Interviewer: What is the target?

Designer: Immunity protein 22, from Bacilli, though this sequence may be just one domain of it.

Interviewer: And the site?

Designer: A surface of strands, loops and helices, mixing charged and aromatic side chains. All structures and binding outcomes here come from computation, not experiment.

Interviewer: The target sequence is: MADKNDVSLWLGNFSDKEALDKYVEVSYTEEGDSIPSQFEKDYKLGYYDRDLIERDWIPVKNKNIRELLEGFSYDEQLIPQFKNQETIYNSILLVYNYSYNKEEDKRISIVNQNYQINFVGVASYLDE

The starting binder, a nanobody numbered sequentially along its chain, is: QVQLVESGGGLVQAGGSLRLSCAASGRLPGIYSMGWFRQAPGKEREFVAAISWSLGRAYYADSVKGRFTISRDNAKNTVYLQMNSLKPEDTAVYYCAAKENARHVFGPSDFAYWGQGTQVTVSS

Predicted starting complex, target first:
Amino acid sequence: MADKNDVSLWLGNFSDKEALDKYVEVSYTEEGDSIPSQFEKDYKLGYYDRDLIERDWIPVKNKNIRELLEGFSYDEQLIPQFKNQETIYNSILLVYNYSYNKEEDKRISIVNQNYQINFVGVASYLDE
Amino acid sequence: QVQLVESGGGLVQAGGSLRLSCAASGRLPGIYSMGWFRQAPGKEREFVAAISWSLGRAYYADSVKGRFTISRDNAKNTVYLQMNSLKPEDTAVYYCAAKENARHVFGPSDFAYWGQGTQVTVSS
């Protein structure tokens, strides 16, 4: 319950929607054990509810936080809690009911030849 | 990759009720919302209702708000549309649709997968 009503935000640049989809995808061994997603590996995530991810890939990169977050759950409460960005992004990744700020070994930015992703921050929402 | 199968359409008198079902199968982890559209003869396909997968929030077109209820059964991967107080204007083919992004923007172009449609006819 400590993370209830927290939302953690990442913004990034991925080549297309499928690349972002694969980034968060969990796979399984032949024995049935889960293999963490690349997202989980990159950020060393603790427990979160994988059903509470909301994400989008947009074809025209943007730095305006209202435009980046518009349409996601509780967007009008979340938008004022973040700033417009200095970099333009095409990928939005929200994890509801999870606070990444509680992780001791936090990572902010990850950049490689395939993608870039940044942890932006945590906001809170009220159930209505 | 995702298949949607509607059921529950039919003929009903004005003031009556119908419940539509849409069963989803295939590669479901990529689906963020499911919903319903309808198309009457000579009209454009229009949004009716949707339900988000992440938080279970429901969204309705103004024309059906208060009369229709969308719900889901995650165990059966099925979405329902309970249609009450039906009017002749509700007569249409109803299509189930599924969305691959999490934004609550519900134009026809925002949905990636579609069912075959089921006819709903409301007689006066």
């Amino acid at each position: 319950m400590a993370d209830k009503n927290d939302v953690s935000l990442w913004l990034g640049n991925f080549s297309d929607k499928e690349a972002l989809d694969k980034y968060v995808e969990v796979s399984y061994t032949e024995e049935g054990d889960s293999i963490p997603s690349q997202f989980e590996k990159d950020y060393k995530l603790g427990y979160y509810d994988r059903d509470l991810i909301e994400r989008d890939w947009i074809p025209v990169k943007n730095k305006n936080i209202r435009e980046l977050l518009e349409g996601f759950s509780y967007d009008e409460q979340l938008i004022p809690q973040f700033k417009n960005q200095e970099t333009i992004y095409n990928s939005i990744l929200l994890v509801y009911n999870y606070s990444y700020n509680k992780e001791e070994d936090k990572r902010i930015s990850i950049v490689n030849q395939n993608y870039q992703i940044n942890f932006v921050g945590v906001a809170s929402y009220l159930d209505e | 990759q995702v298949q949607l199968v509607e059921s529950g359409g039919g003929l009903v008198q004005a003031g009556g009720s119908l419940r539509l079902s849409c069963a989803a199968s295939g590669r479901l982890p990529g689906i963020y919302s499911m919903g319903w559209f309808r198309q009457a003869p000579g009209k454009e396909r229009e949004f009716v209702a949707a339900i988000s997968w992440s938080l279970g929030r429901a969204y309705y077109a103004d024309s059906v708000k208060g009369r229709f209820t969308i719900s889901r059964d995650n165990a059966k991967n099925t979405v329902y549309l309970q249609m009450n107080s039906l009017k002749p204007e509700d007569t249409a083919v109803y299509y189930c649709a599924a969305k691959e992004n999490a934004r609550h923007v519900f134009g026809p172009s925002d949905f990636a997968y579609w069912g075959q449609g089921t006819q709903v006819t409301v007689s006066s």

Each candidate mutates the best design so far, the parent. Take L55->R with R103->S. In CDR2, the binder's L55 rests against target L52, Y74 and Y96. In CDR3, its R103 forms a salt bridge with target D56 and hydrogen-bonds to the backbone of E67, L68 and E70. Is predicted binding stronger or weaker?

Designer: Weaker, and neither new residue can be placed reliably. Losing a hydrophobic contact or a charged anchor could each explain it.

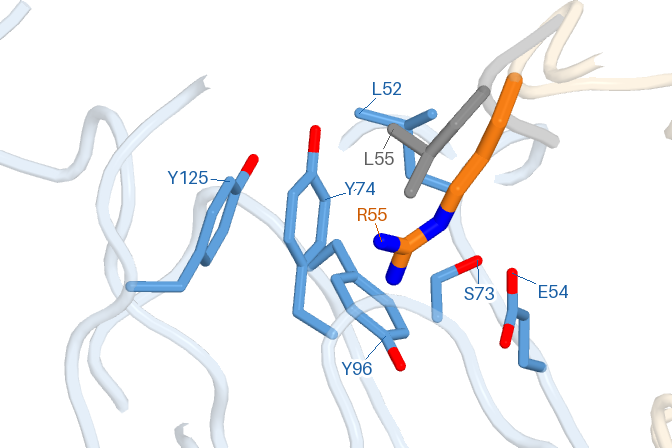
L55->R, overlaid on the parent's pose near target L52, Y74 and Y96, with the old side chain gray, the new orange and target residues blue. The close-ups each come from a single predicted structure, whose polar contacts are dashed; the description keeps to bonds found in a majority of the models.

Interviewer: H104->K, in CDR3. The histidine touches target G71, F72 and S73, with a backbone hydrogen bond to G71. Does predicted binding improve?

Designer: It does, and this becomes the parent. Lysine keeps the G71 bond and forms a salt bridge with target D75. That charge pairing probably outweighs the lost F72 and S73 contacts and the backbone bonds lost at binder positions 100 and 102.

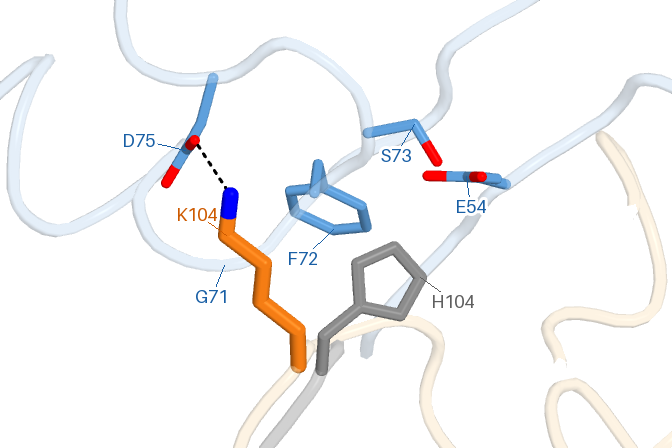
H104->K beside target G71, F72, S73 and D75.

Interviewer: S54->R, in CDR2. The serine touches target L52 and hydrogen-bonds to target E54. Suppose I say this impairs predicted recognition. True?

Designer: True. Arginine gains a salt bridge with target D51 but leaves E54. The position seems to prefer a short hydrogen-bond donor.

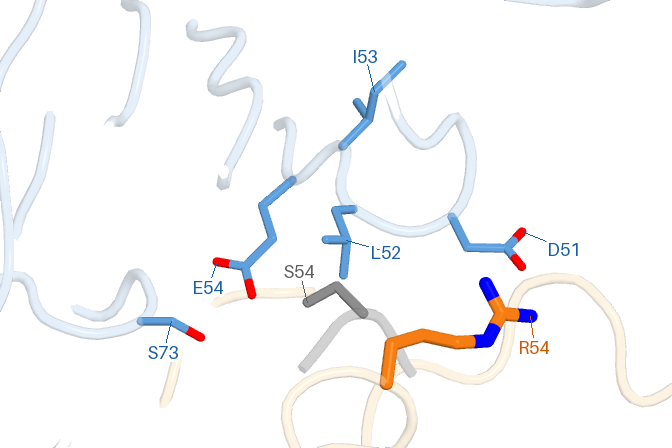
S54->R near target D51, L52 and E54.

Interviewer: L55->I changes the shape of the side chain lying against target L52, Y74 and Y96. Stronger or weaker in the model?

Designer: Weaker. Isoleucine touches target S73 and Y74 but misses L52 and Y96. Branching nearer the backbone probably spoils the fit.

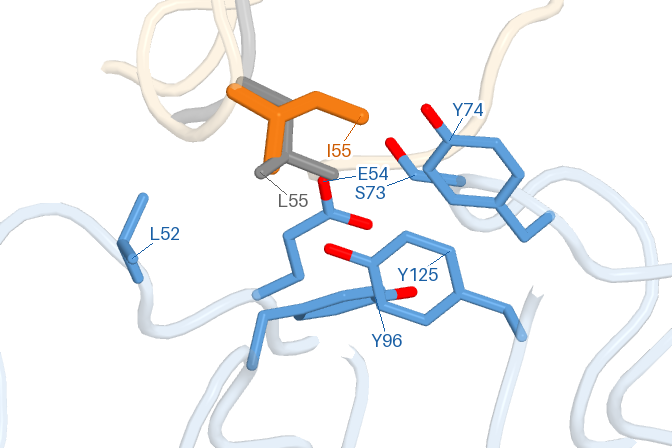
L55->I among target L52, S73, Y74 and Y96.

Interviewer: S54->N replaces the hydroxyl bonded to target E54 with an amide. Is binding expected to improve?

Designer: No, it declines. Asparagine touches E54 without hydrogen-bonding, perhaps because its geometry is unsuitable. The binder's K104 also switches its salt bridge from target D75 to E54.

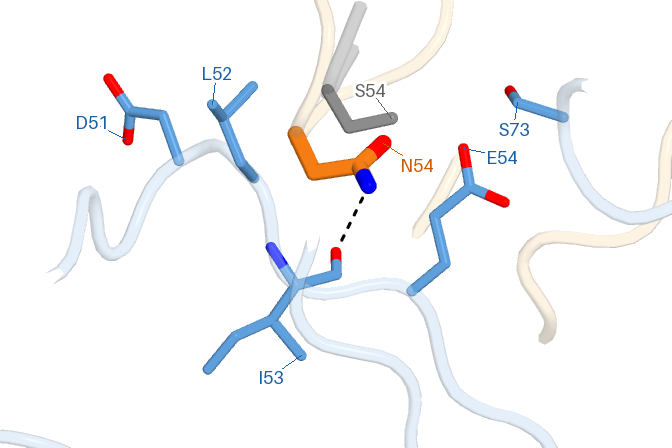
S54->N beside target L52 and E54.

Interviewer: A102->W, in CDR3, where alanine nestles against target E54 and F72. Would it be true to predict impaired recognition?

Designer: Yes. Tryptophan keeps E54 but loses F72, suggesting there is too little room for its rings.

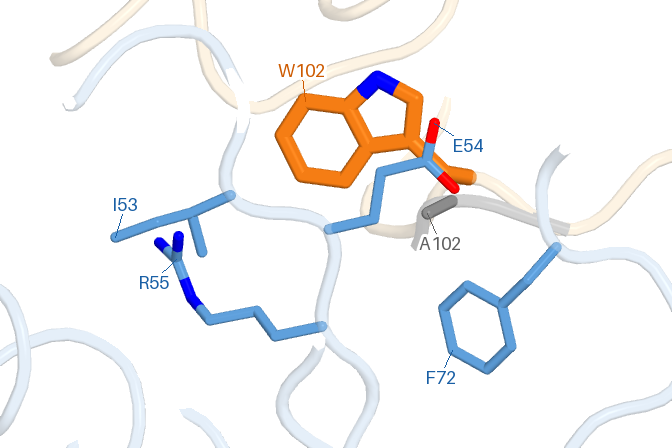
A102->W near target E54 and F72.

Interviewer: S52->I with A102->P. The CDR2 serine has no lasting contact, while the alanine touches target E54 and F72. Is the pair predicted to be stronger or weaker?

Designer: Stronger, so both carry forward. Isoleucine only grazes target E54 and S73, and proline keeps alanine's contacts. Proline may stiffen CDR3 usefully, but the contacts don't explain the gain, and neither mutation can take sole credit.

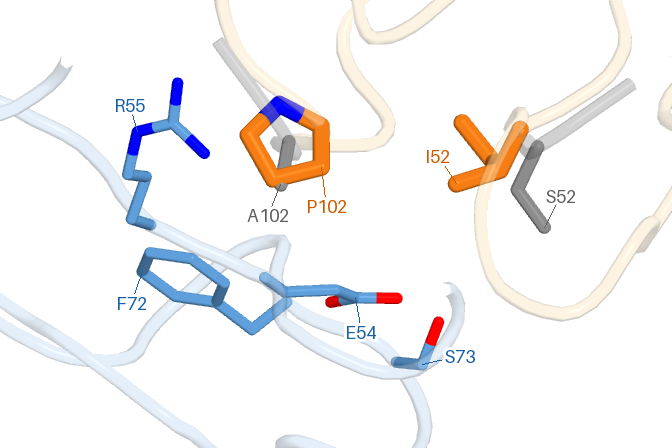
S52->I and A102->P near target E54, F72 and S73.

Interviewer: S54->T with R57->L, both in CDR2. The serine bonds to target E54, and the arginine leans on target Y74. Does modelled binding improve?

Designer: Yes, and both join the parent. Threonine keeps the hydrogen bond, leucine covers target S73 and Y74, and the binder's Y32 gains a bond to the backbone of target I53. Extra nonpolar surface around a preserved hydroxyl may help, though the mutations' shares are unknown.

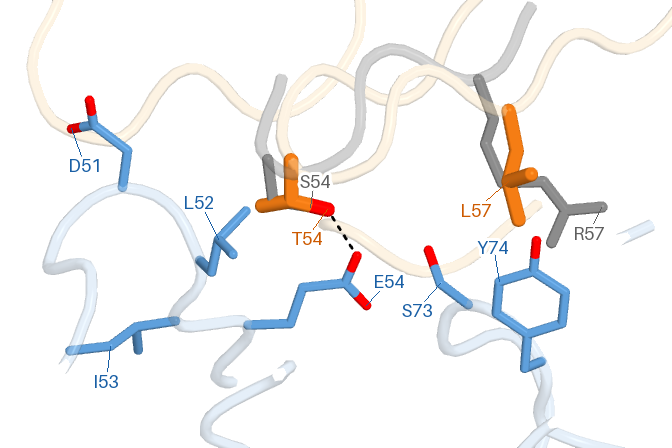
S54->T and R57->L near target E54, S73 and Y74.

Interviewer: L55->K puts a charge where leucine meets target L52, Y74 and Y96. The claim is that predicted recognition suffers. True?

Designer: True, and badly. Lysine hydrogen-bonds to target Y125 but abandons L52 and Y96. A polar bond apparently cannot replace that hydrophobic packing.

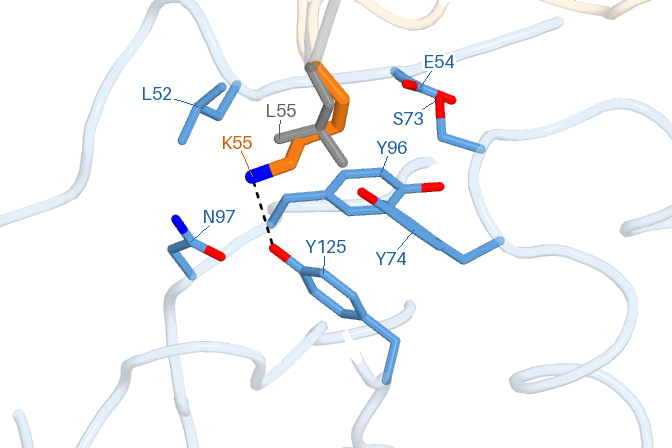
L55->K among target L52, Y74, Y96 and Y125.

Interviewer: E100->Q, in CDR3, neutralizes the glutamate in a salt bridge with target K17. Stronger or weaker, by prediction?

Designer: Neither, it is about level, so the parent stays. Glutamine makes no persistent contact, which suggests the bridge contributes little.

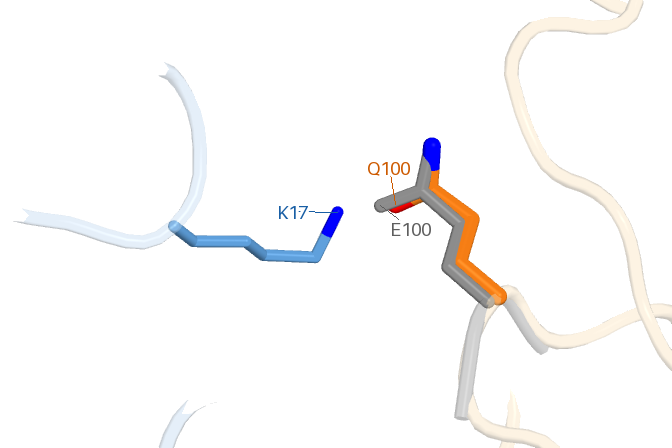
E100->Q near target K17.

Interviewer: P29->R with T54->L. The CDR1 proline has no stable contact, and the threonine bonds to target E54. Is there a predicted improvement?

Designer: No, a steep decline. Arginine finds no partner, while leucine shifts to target D51 and L52. The binder's Y32 and L55 lose contacts too. Losing the hydroxyl fits the earlier results at position 54, but removing proline may also matter.

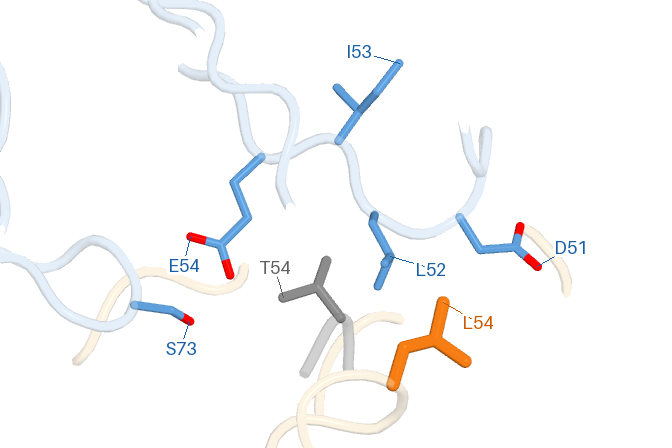
T54->L near target D51, L52 and E54.

Interviewer: L55->N offers target L52, Y74 and Y96 an amide instead of leucine. Is it true that modelled recognition is impaired?

Designer: Yes, severely. The model gives asparagine no dependable position. Its size is near leucine's, so polarity is the likely problem.

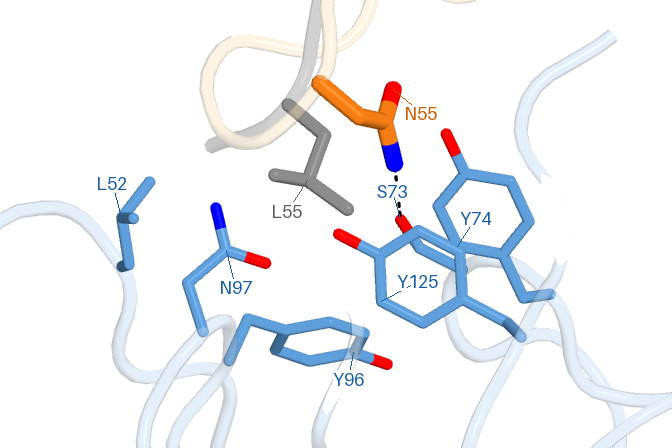
L55->N near target L52, Y74 and Y96.

Interviewer: E100->F with R103->H. The glutamate pairs with target K17. The arginine pairs with target D56, touches G71 and F72, and bonds to the backbone of L68 and E70. Stronger or weaker predicted binding?

Designer: Much weaker. Phenylalanine holds no contact, histidine just brushes G71, and the binder's Y32 loses its hold on target I53 and R55. Since the K17 bridge seems dispensable, I suspect the arginine's loss, though phenylalanine may add harm.

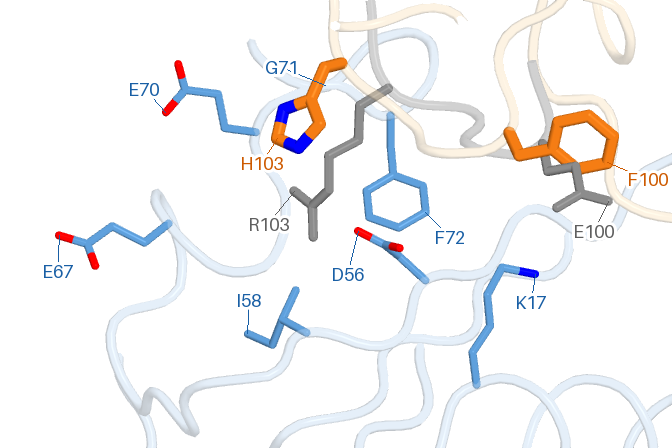
E100->F and R103->H near target K17, D56, G71 and F72.

Interviewer: R103->L alone, then, replacing that partner of target D56 and the nearby backbone. Does computed binding improve?

Designer: No, it falls sharply. Leucine still touches target G71 and F72 but cannot form the salt bridge or hydrogen bonds. This points to arginine's charged, hydrogen-donating tip as the important part.

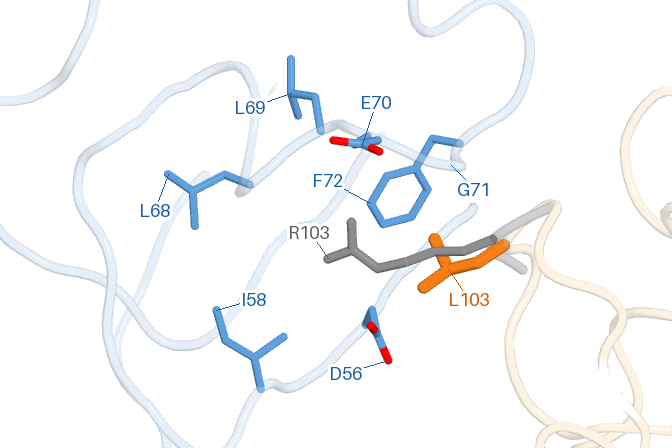
R103->L among target D56, L68, E70, G71 and F72.

Interviewer: L55->H sets a polar ring in leucine's place by target L52, Y74 and Y96. Recognition is predicted to suffer: true or not?

Designer: True, by a wide margin. Histidine reaches target S73 and both tyrosines but loses L52. Again, this patch appears to tolerate polarity poorly.

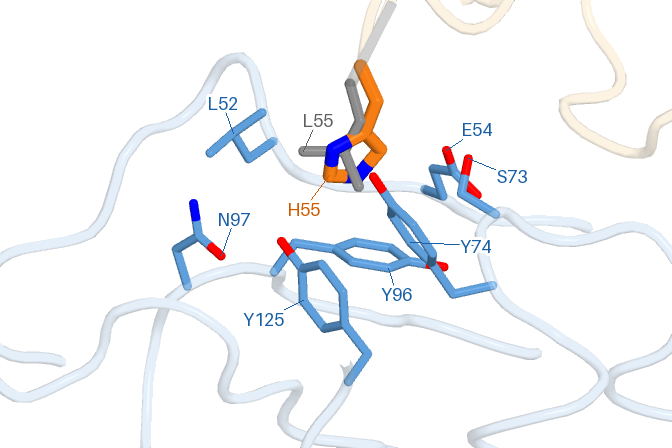
L55->H among target L52, S73, Y74 and Y96.

Interviewer: P102->N. The proline sits against target E54, R55 and F72. Should we expect a stronger or weaker binder?

Designer: Weaker. Asparagine keeps E54 and F72 and bonds to the backbone of target R55, but the binder's Y32 loses its bond to target I53. Proline's rigid, compact ring may be worth more than a new hydrogen bond.

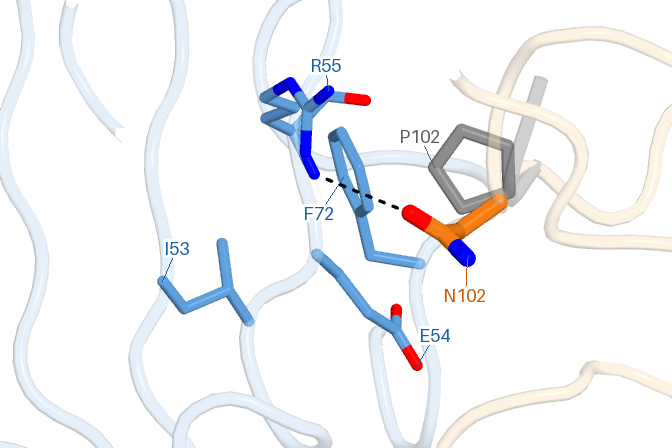
P102->N beside target E54, R55 and F72.

Interviewer: L55->F presents a larger hydrophobic group than leucine to target L52, Y74 and Y96. Does predicted binding improve?

Designer: No, it declines, though less than with lysine, asparagine or histidine. Phenylalanine keeps those contacts and adds target S73, but the binder's L57 loses S73 and Y74. The ring probably crowds its neighbor out.

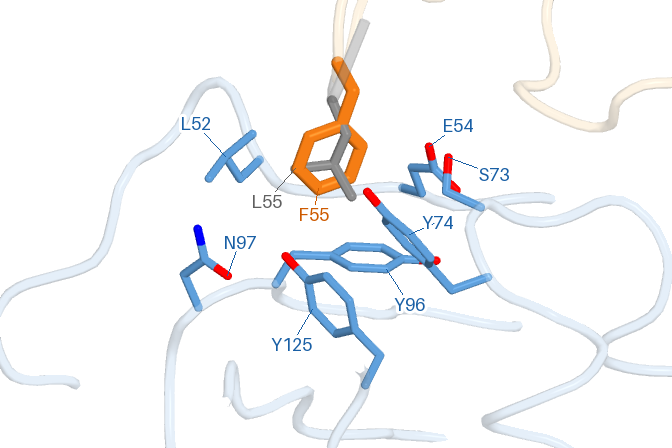
L55->F among target L52, S73, Y74 and Y96.

Interviewer: Y32->Q, in CDR1. The tyrosine touches target E54 and R55, bonding to R55 and to the backbone of both I53 and R55. This impairs predicted recognition. True?

Designer: Not true; recognition improves, and the mutation is kept. Glutamine loses I53 and E54 but still lies against target R55 and bonds to its backbone. The backbone of binder P29 now bonds to R55 as well, perhaps because a slimmer side chain lets CDR1 settle closer.

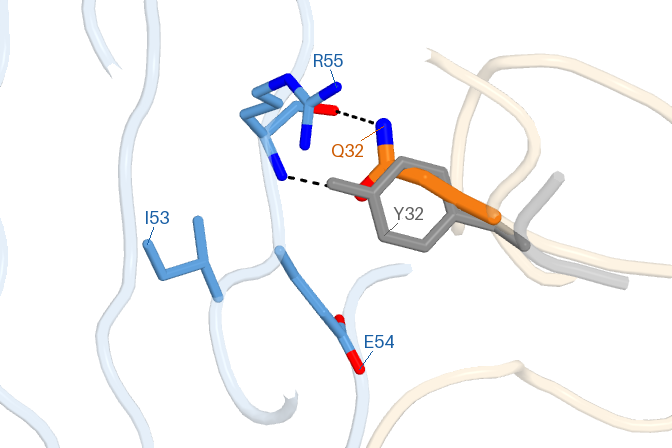
Y32->Q beside target I53, E54 and R55.

Interviewer: Which design is best overall?

Designer: That one, carrying Y32->Q, S52->I, S54->T, R57->L, A102->P and H104->K. It is predicted to bind far better than the start, with a confidently modelled interface.

Its sequence is: QVQLVESGGGLVQAGGSLRLSCAASGRLPGIQSMGWFRQAPGKEREFVAAIIWTLGLAYYADSVKGRFTISRDNAKNTVYLQMNSLKPEDTAVYYCAAKENPRKVFGPSDFAYWGQGTQVTVSS

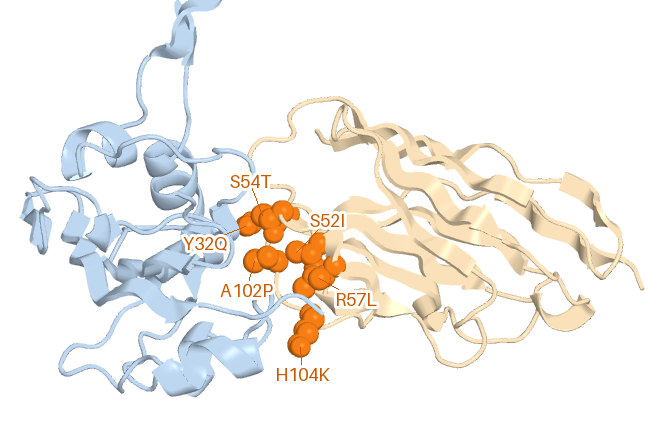
The final complex, with the target pale blue, the binder pale orange and side chains that differ from the start as orange spheres.

Interviewer: What does this target want from a binder?

Designer: The predictions favor two anchors: arginine at binder position 103, bonding to target D56 and the nearby backbone, and leucine at 55, against target L52, Y74 and Y96. Around them, they favor a small hydroxyl side chain at 54 for target E54, compact proline at 102 by target F72, lysine at 104 for target D75, and glutamine at 32 along target R55. Isoleucine at 52 and leucine at 57 are supported only within paired mutations, and the charge at 100 looks optional.

They argue against replacing the arginine at 103, adding bulk at 102, or giving up the hydroxyl at 54. At 55, polar or charged side chains are predicted to cost the most, and even the other hydrophobic shapes tried fall short of leucine.